This site asks a binder to cover small hydrophobic patches while satisfying the histidines, lysines and acidic residues around them. It spans helix, strand and loop on a stress-response A/B barrel domain-containing protein from leotiomyceta fungi, and the binder is an antibody Fv. Each effect below reflects how a model judges the predicted interface, so structures and outcomes alike are computed, not measured.

Target sequence: MSDIEHIVLWPFKNTSDLEFAAQAIKSTVGKARHDGEPYVLSVKCGTTRPSPPVRSRGFNLASIIRFRTDDDRSYFVKEDPAHKELVGLVKDKLASDILVLDFIDGAVEHIPTTAC

Starting Fv, numbered sequentially along each chain: VH: EVQLVQSGAEVKKPGSSVKVSCKASGYTFTYSLMHWVRQAPGQGLEWIGEIDPGSGETNYNQKFKDRATLTVDKSTSTAYMELSSLRSEDTAVYYCARESLITPWGGLLGIWGQGTLVTVSS VL: DIQMTQSPSSVSASVGDRVTITCKASQGISMNLAWYQQKPGKSPKLLIYAVGLKMSGVPSRFSDSGSGTDFTLTISSLQPEDFATYFCQQTYDDHLTFGGGTKVEIK

Backbone model:
Amino acid sequence: MSDIEHIVLWPFKNTSDLEFAAQAIKSTVGKARHDGEPYVLSVKCGTTRPSPPVRSRGFNLASIIRFRTDDDRSYFVKEDPAHKELVGLVKDKLASDILVLDFIDGAVEHIPTTAC
Amino acid sequence: EVQLVQSGAEVKKPGSSVKVSCKASGYTFTYSLMHWVRQAPGQGLEWIGEIDPGSGETNYNQKFKDRATLTVDKSTSTAYMELSSLRSEDTAVYYCARESLITPWGGLLGIWGQGTLVTVSS
Amino acid sequence: DIQMTQSPSSVSASVGDRVTITCKASQGISMNLAWYQQKPGKSPKLLIYAVGLKMSGVPSRFSDSGSGTDFTLTISSLQPEDFATYFCQQTYDDHLTFGGGTKVEIK
Repeated sequence: MSDIEHIVLWPFKNTSDLEFAAQAIKSTVGKARHDGEPYVLSVKCGTTRPSPPVRSRGFNLASIIRFRTDDDRSYFVKEDPAHKELVGLVKDKLASDILVLDFIDGAVEHIPTTAC
Repeated sequence: EVQLVQSGAEVKKPGSSVKVSCKASGYTFTYSLMHWVRQAPGQGLEWIGEIDPGSGETNYNQKFKDRATLTVDKSTSTAYMELSSLRSEDTAVYYCARESLITPWGGLLGIWGQGTLVTVSS
Repeated sequence: DIQMTQSPSSVSASVGDRVTITCKASQGISMNLAWYQQKPGKSPKLLIYAVGLKMSGVPSRFSDSGSGTDFTLTISSLQPEDFATYFCQQTYDDHLTFGGGTKVEIK
């Protein structure tokens, strides 16, 4: 049993949008359903706390969504209307691409390469 | 300003190889996947493959895996696509395109190079 | 591989016309679809993704709809700058595939 930690680091253009964005993330993730049932284990979201801000490389908000399985994570990002709603609410407020980090707690893997 | 600038047009004979370059600027080269897509005259778009510029890992369309080679030079922020054993049906405009990670699942090609015409004729 | 079948291959239209382009996927892709515009001699330009999410600067006359396998792009009132070729692309699978394109021509 290996929960998936789905991290998104968000580079919002304006700090005045951060409270709206955090509320949007929690609200829309709270609507997530698969076959009518909730499947997201938890959501955490907050502004990053850099001092000075350059240490966060422009990522001023973070979210962590936990899933039971990789299938649930894949469904969330590819299929769930709640995720599409979230993207629509924030897409024009971002300065650049988001950063996405997925991991399993305690799994330290050497990812195989197709070396020639 | 994010830009992808490709090498100039090429005229090649059947059986030879071509190597098209794509120089990136205005962003951190190793942070985004680079895709290669071709378009034969009057035809649609055909995906050749992608490369992770940070790791060098590639993923190819099965149709091209025996003839296409994608590489990068991190020091010059340049991606390369080499296609070998050229045939007349390989005549096309070849594009590099950077993935835009607006969504966590990817696949969106938001920034394109200007294209490189490769003509294969006897 | 997910095959994308686009129709019509071309359409003749006048300024002010409504134009509808269809795209069919060989399997369900949910809403994982993108539309590109390509003007003659230019590279493709991403317009719409994830059904209904527009890139910045895309005019309100462009809209799309669909889910699963059947998708449409609609230009509600064609303008002179809209004469171009349009492509759909699925974003569901790592192996990207495109529709065959629809050329929108002046009548």

In the starting template, heavy CDR-H3 pairs its backbone with target D97 and I98 and reaches across to target V77 and H83. The light chain follows the helical stretch from target K78 to K91.

## Trial 1: heavy 104

Heavy P104→D outperforms the template in silico and is carried forward. The CDR-H3 proline rests against target H6, V77, H83, I98 and V100. Aspartate keeps all but I98 and hydrogen-bonds to both histidines, which probably explains the gain, since a proline ring offers them no polar partner. Nearby, heavy L101 gains target V100 and heavy W105 loses target H83.

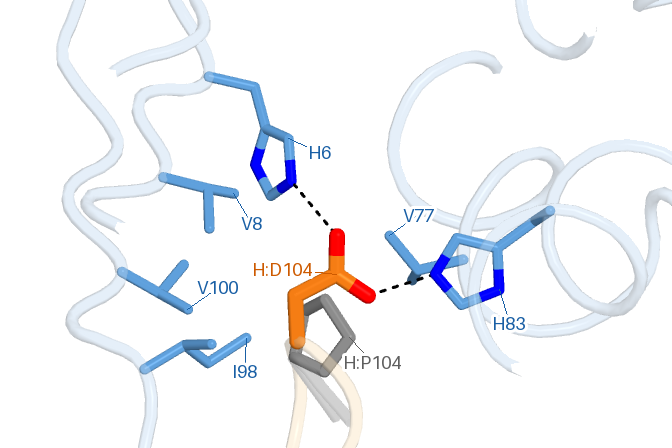
Heavy P104→D, with the old side chain gray, the new one orange, and target H6, V8, V77, H83, I98 and V100 blue. Here and below, any dashes link polar atoms that lie close in one sampled model; only those that persist from model to model count as bonds in the text.

## Trial 2: light 32

Light N32→Q ranks lower and is dropped. Both amides bond from CDR-L1 to the backbone of target K78. The longer glutamine also leans on that lysine, while light Y92 stops doing so and heavy W105 gains a bond to the backbone of target V77. These exchanges do not clearly explain the decline.

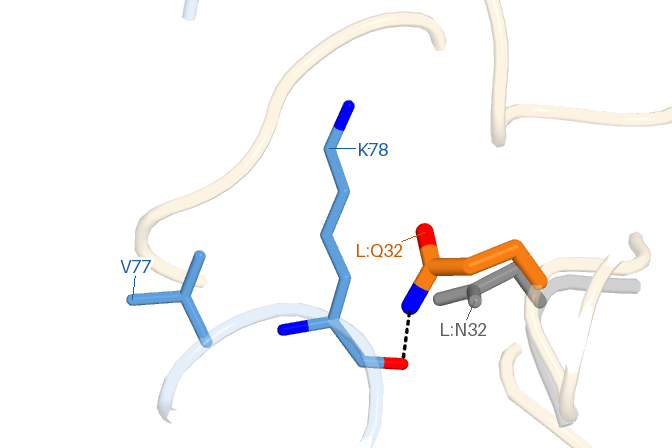
Light N32→Q beside target V77 and K78.

## Trial 3: light 53

Light L53→Q is expected to hurt, so leucine stays. Glutamine preserves this CDR-L2 position's contacts with target V87 and K91 and adds a hydrogen bond to the backbone of target K84. However, light A50 loses its own bond to K84. Trading one bond for another may not repay the cost of stripping water from an amide.

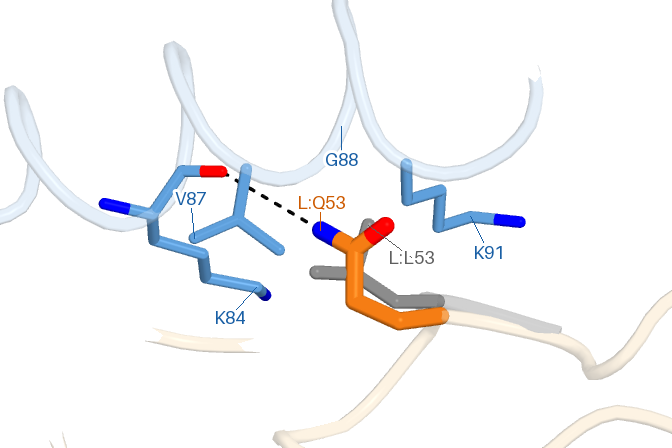
Light L53→Q with target K84, V87, G88 and K91.

## Trial 4: heavy 105

Heavy W105→F scores about level with the template, which keeps tryptophan. The larger ring lies against target V77 and K78, whereas phenylalanine meets target H83 and V87. The two aromatics appear to find comparable seats on this helical surface.

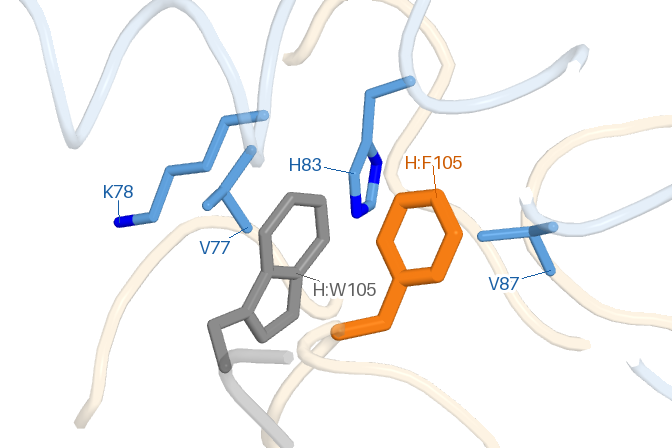
Heavy W105→F among target V77, K78, H83 and V87.

## Trial 5: heavy 101, light 32

Heavy L101→V / light N32→Y scores far below the template and is discarded. The leucine makes backbone bonds to target D97 and I98 and contacts target V100, while the asparagine bonds to target K78. The variant cannot be placed reliably, so its contacts are unknown. Valine's branching near the backbone or tyrosine's bulk could be responsible.

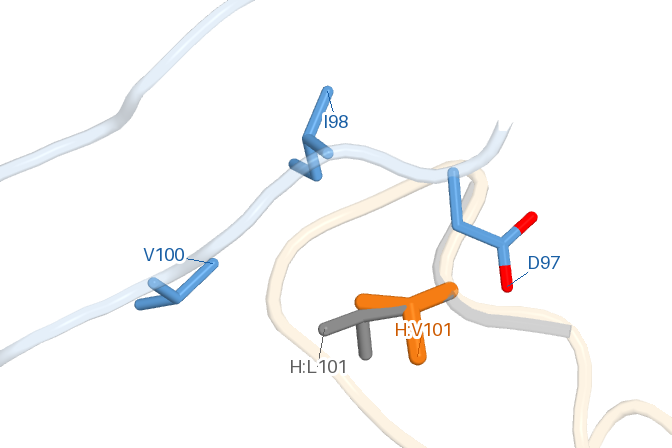
Heavy L101→V near target D97, I98 and V100.

## Trial 6: light 53

Light L53→I underperforms in silico and is not kept. Both isomers touch target V87 and K91, but heavy L101 loses its packing against target I98. That change is indirect and the cause uncertain, though hydrophobicity alone seems insufficient at light 53.

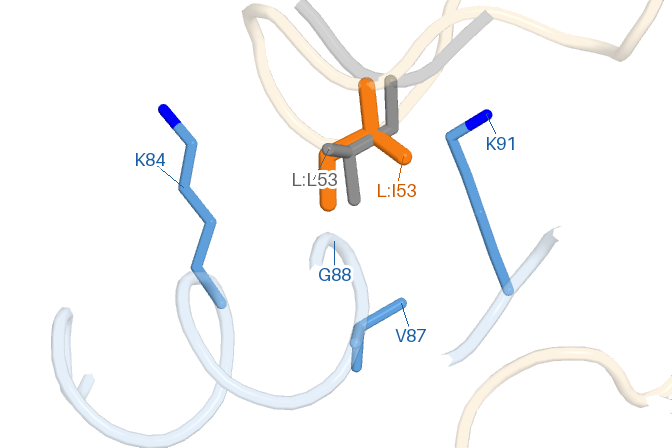
Light L53→I with target K84, V87, G88 and K91.

## Trial 7: heavy 31 and 100

Heavy Y31→L / S100→G ranks lower, leaving the template unchanged. Neither residue at heavy 31 engages the target consistently, and heavy 100 only grazes target D97 before and after. Heavy W105 loses contact with target K78. Glycine may loosen CDR-H3, but the two mutations cannot be separated.

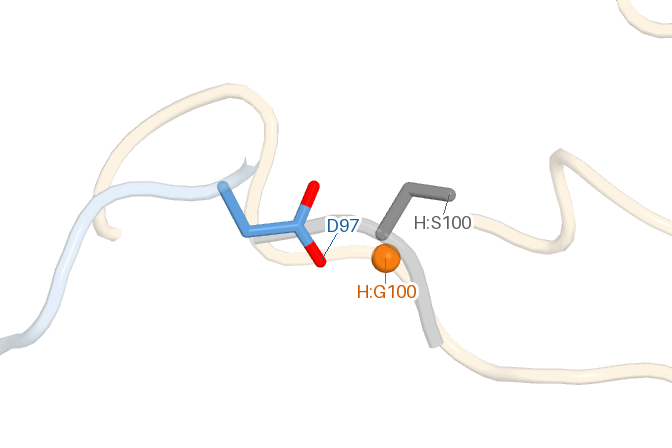
Heavy S100→G beside target D97.

## Trial 8: heavy 57, light 53

Heavy E57→V / light L53→Y scores above the template and replaces it. In CDR-H2, valine brushes target P112 and T113, where glutamate has no lasting contact. Tyrosine retains target V87 and K91, extends over target K84 and G88, and bonds to the K84 backbone. Unlike glutamine, it does so without costing light A50 its bond. This broader fit is a plausible source of the gain, though valine may contribute.

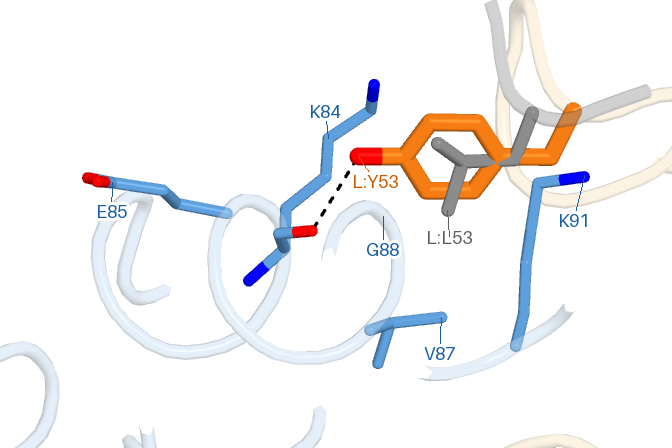
Light L53→Y against target K84, E85, V87, G88 and K91.

## Trial 9: heavy 105, light 30, 53 and 54

Heavy W105→V / light S30→K / light Y53→R / light K54→D is expected to hurt badly and is set aside. No dependable complex emerges. The mutations remove two rings that cover the target's helices and reverse the charge of a residue whose backbone bonds to target K91. They also put positive charges near target K78 and K84. Lost packing and repulsion are both possible causes.

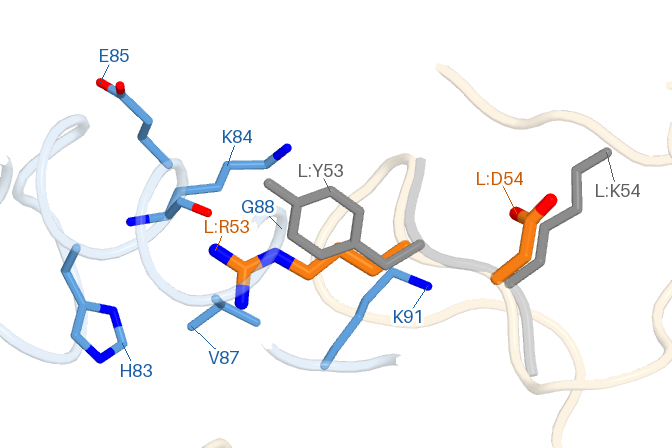
Light Y53→R / K54→D laid onto the template's pose, with target H83, K84, E85, V87, G88 and K91.

## Trial 10: light 49

Light Y49→F leaves the ranking essentially unchanged and is not adopted. This framework position only skims target V87 and K91 with either ring, suggesting that the hydroxyl matters little.

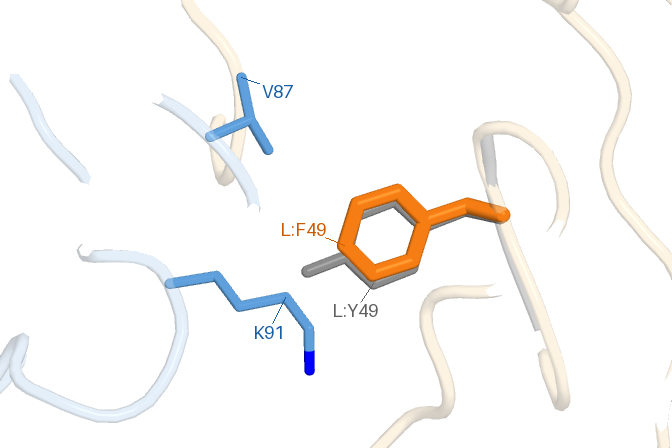
Light Y49→F near target V87 and K91.

## Trial 11: heavy 101 and 103, light 31 and 32

Heavy L101→Q / heavy T103→V / light M31→A / light N32→Q ranks higher and becomes the template. Heavy Q101 keeps the backbone bonds to target D97 and I98 and packs against D97, I98 and V100, whereas leucine by this stage packs only against D97. Heavy V103 touches target V87 more lightly than threonine does, and light A31 still reaches target K84.

Light Q32 exchanges the hydrogen bond to target K78 for packing. Light Y92 shifts its packing from target K78 to E79, and heavy W105 regains target H83. No single mutation can take the credit. Since light N32→Q ranks lower alone, its cost is either outweighed or altered by the new surroundings.

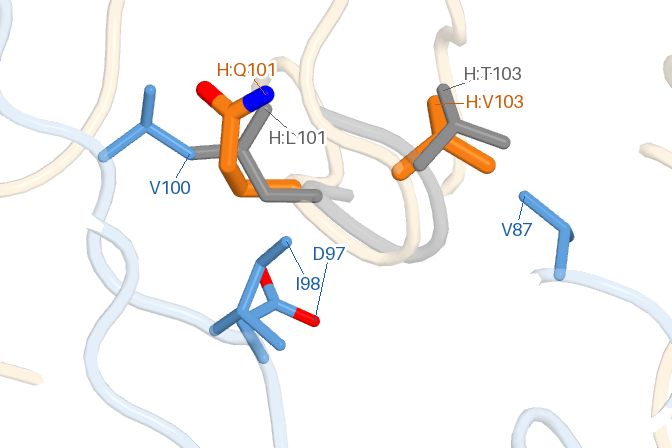
Heavy L101→Q / T103→V with target V87, D97, I98 and V100.

## Trial 12: heavy 56, 100 and 104, light 54

Heavy G56→L / heavy S100→H / heavy D104→V / light K54→W underperforms severely in silico, and the template stands. The model finds no convincing placement. Valine cannot supply aspartate's bonds to target H6 and H83, making it a natural suspect. The other mutations add bulk near target T114, D97 and K91 and may share the blame.

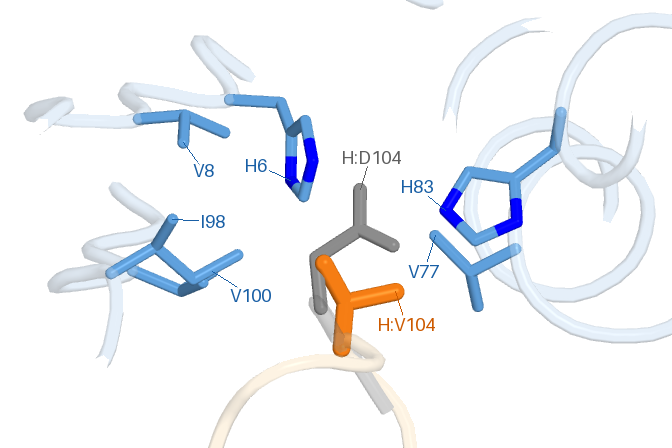
Heavy D104→V among target H6, V8, V77, H83, I98 and V100.

## Trial 13: heavy 51, 57 and 105, light 53

Heavy I51→L / heavy V57→Y / heavy W105→Q / light Y53→H ranks far lower and is dropped, with no trustworthy contacts to inspect. In the template, heavy I51 and V57 have little or no target contact, whereas heavy W105 and light Y53 cover much of the helical surface. Replacing those rings seems the likelier cause.

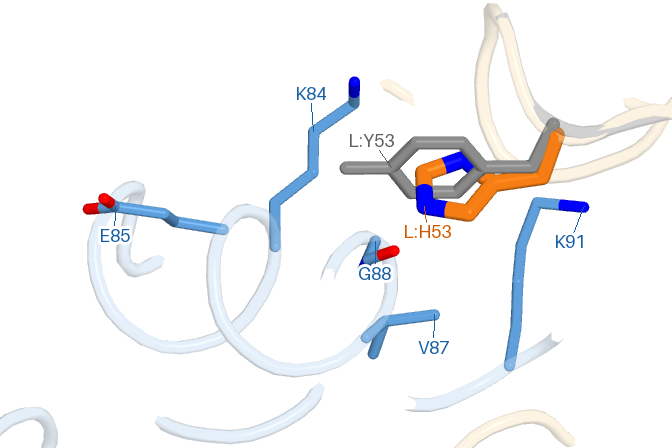
Light Y53→H laid onto the template's pose, with target K84, E85, V87, G88 and K91.

## Trial 14: light 53

Light Y53→H alone scores far below the template, so tyrosine stays. The complex is again too uncertain to interpret. Histidine is shorter and more polar, and probably cannot both cover target V87, G88 and K91 and bond to the backbone of target K84. This mutation could be enough to explain trial 13, though that does not clear its companions.

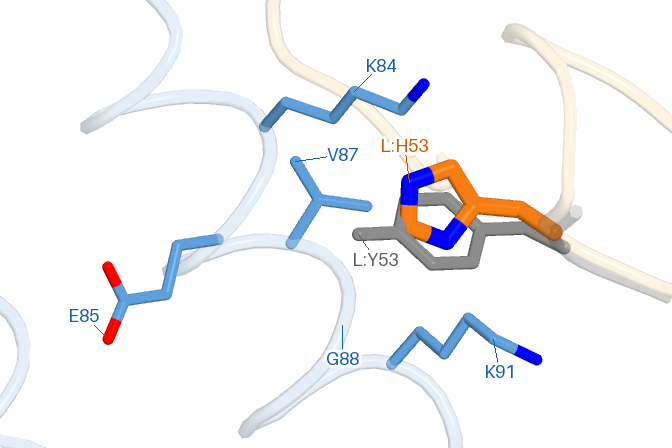
Light Y53→H beside target K84, E85, V87, G88 and K91.

## The resulting design

The best design comes from trial 11. It ranks far above the start, has a confidently predicted interface, and carries heavy E57→V / L101→Q / T103→V / P104→D and light M31→A / N32→Q / L53→Y. Its model also shows heavy Y31 hydrogen-bonding to target R57 and heavy R98 forming a salt bridge with target D97.

Final Fv: VH: EVQLVQSGAEVKKPGSSVKVSCKASGYTFTYSLMHWVRQAPGQGLEWIGEIDPGSGVTNYNQKFKDRATLTVDKSTSTAYMELSSLRSEDTAVYYCARESQIVDWGGLLGIWGQGTLVTVSS VL: DIQMTQSPSSVSASVGDRVTITCKASQGISAQLAWYQQKPGKSPKLLIYAVGYKMSGVPSRFSDSGSGTDFTLTISSLQPEDFATYFCQQTYDDHLTFGGGTKVEIK

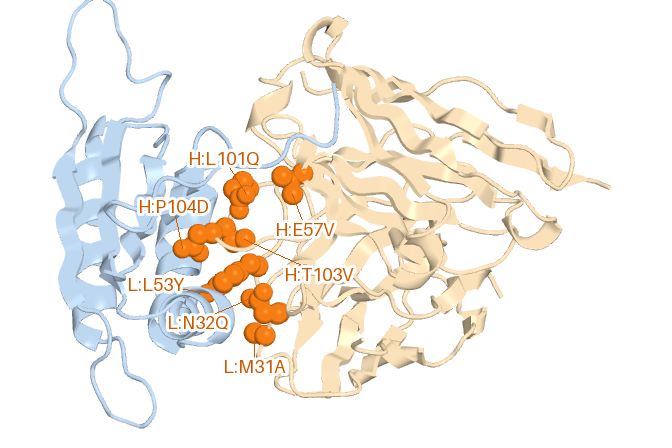
The final complex, with the target pale blue, the binder pale orange and side chains that differ from the start as orange spheres.

## What this target wants

The predictions most clearly favor aspartate at heavy 104, bonding to target H6 and H83, and tyrosine at light 53, lying along the target helix from K84 to K91. They accept tryptophan or phenylalanine at heavy 105. Heavy 101 supplies backbone bonds to target D97 and I98 as either leucine or glutamine, while light S30, Q32 and Y92 engage target K78 and E79 with uncharged polar residues.

The predictions disfavor glutamine, isoleucine and especially histidine at light 53, as well as light N32→Q on its own. Combinations that remove the heavy 104 acid or the heavy 105 ring, or pair heavy V101 with light Y32, are also expected to hurt greatly, though the share of each mutation is unresolved.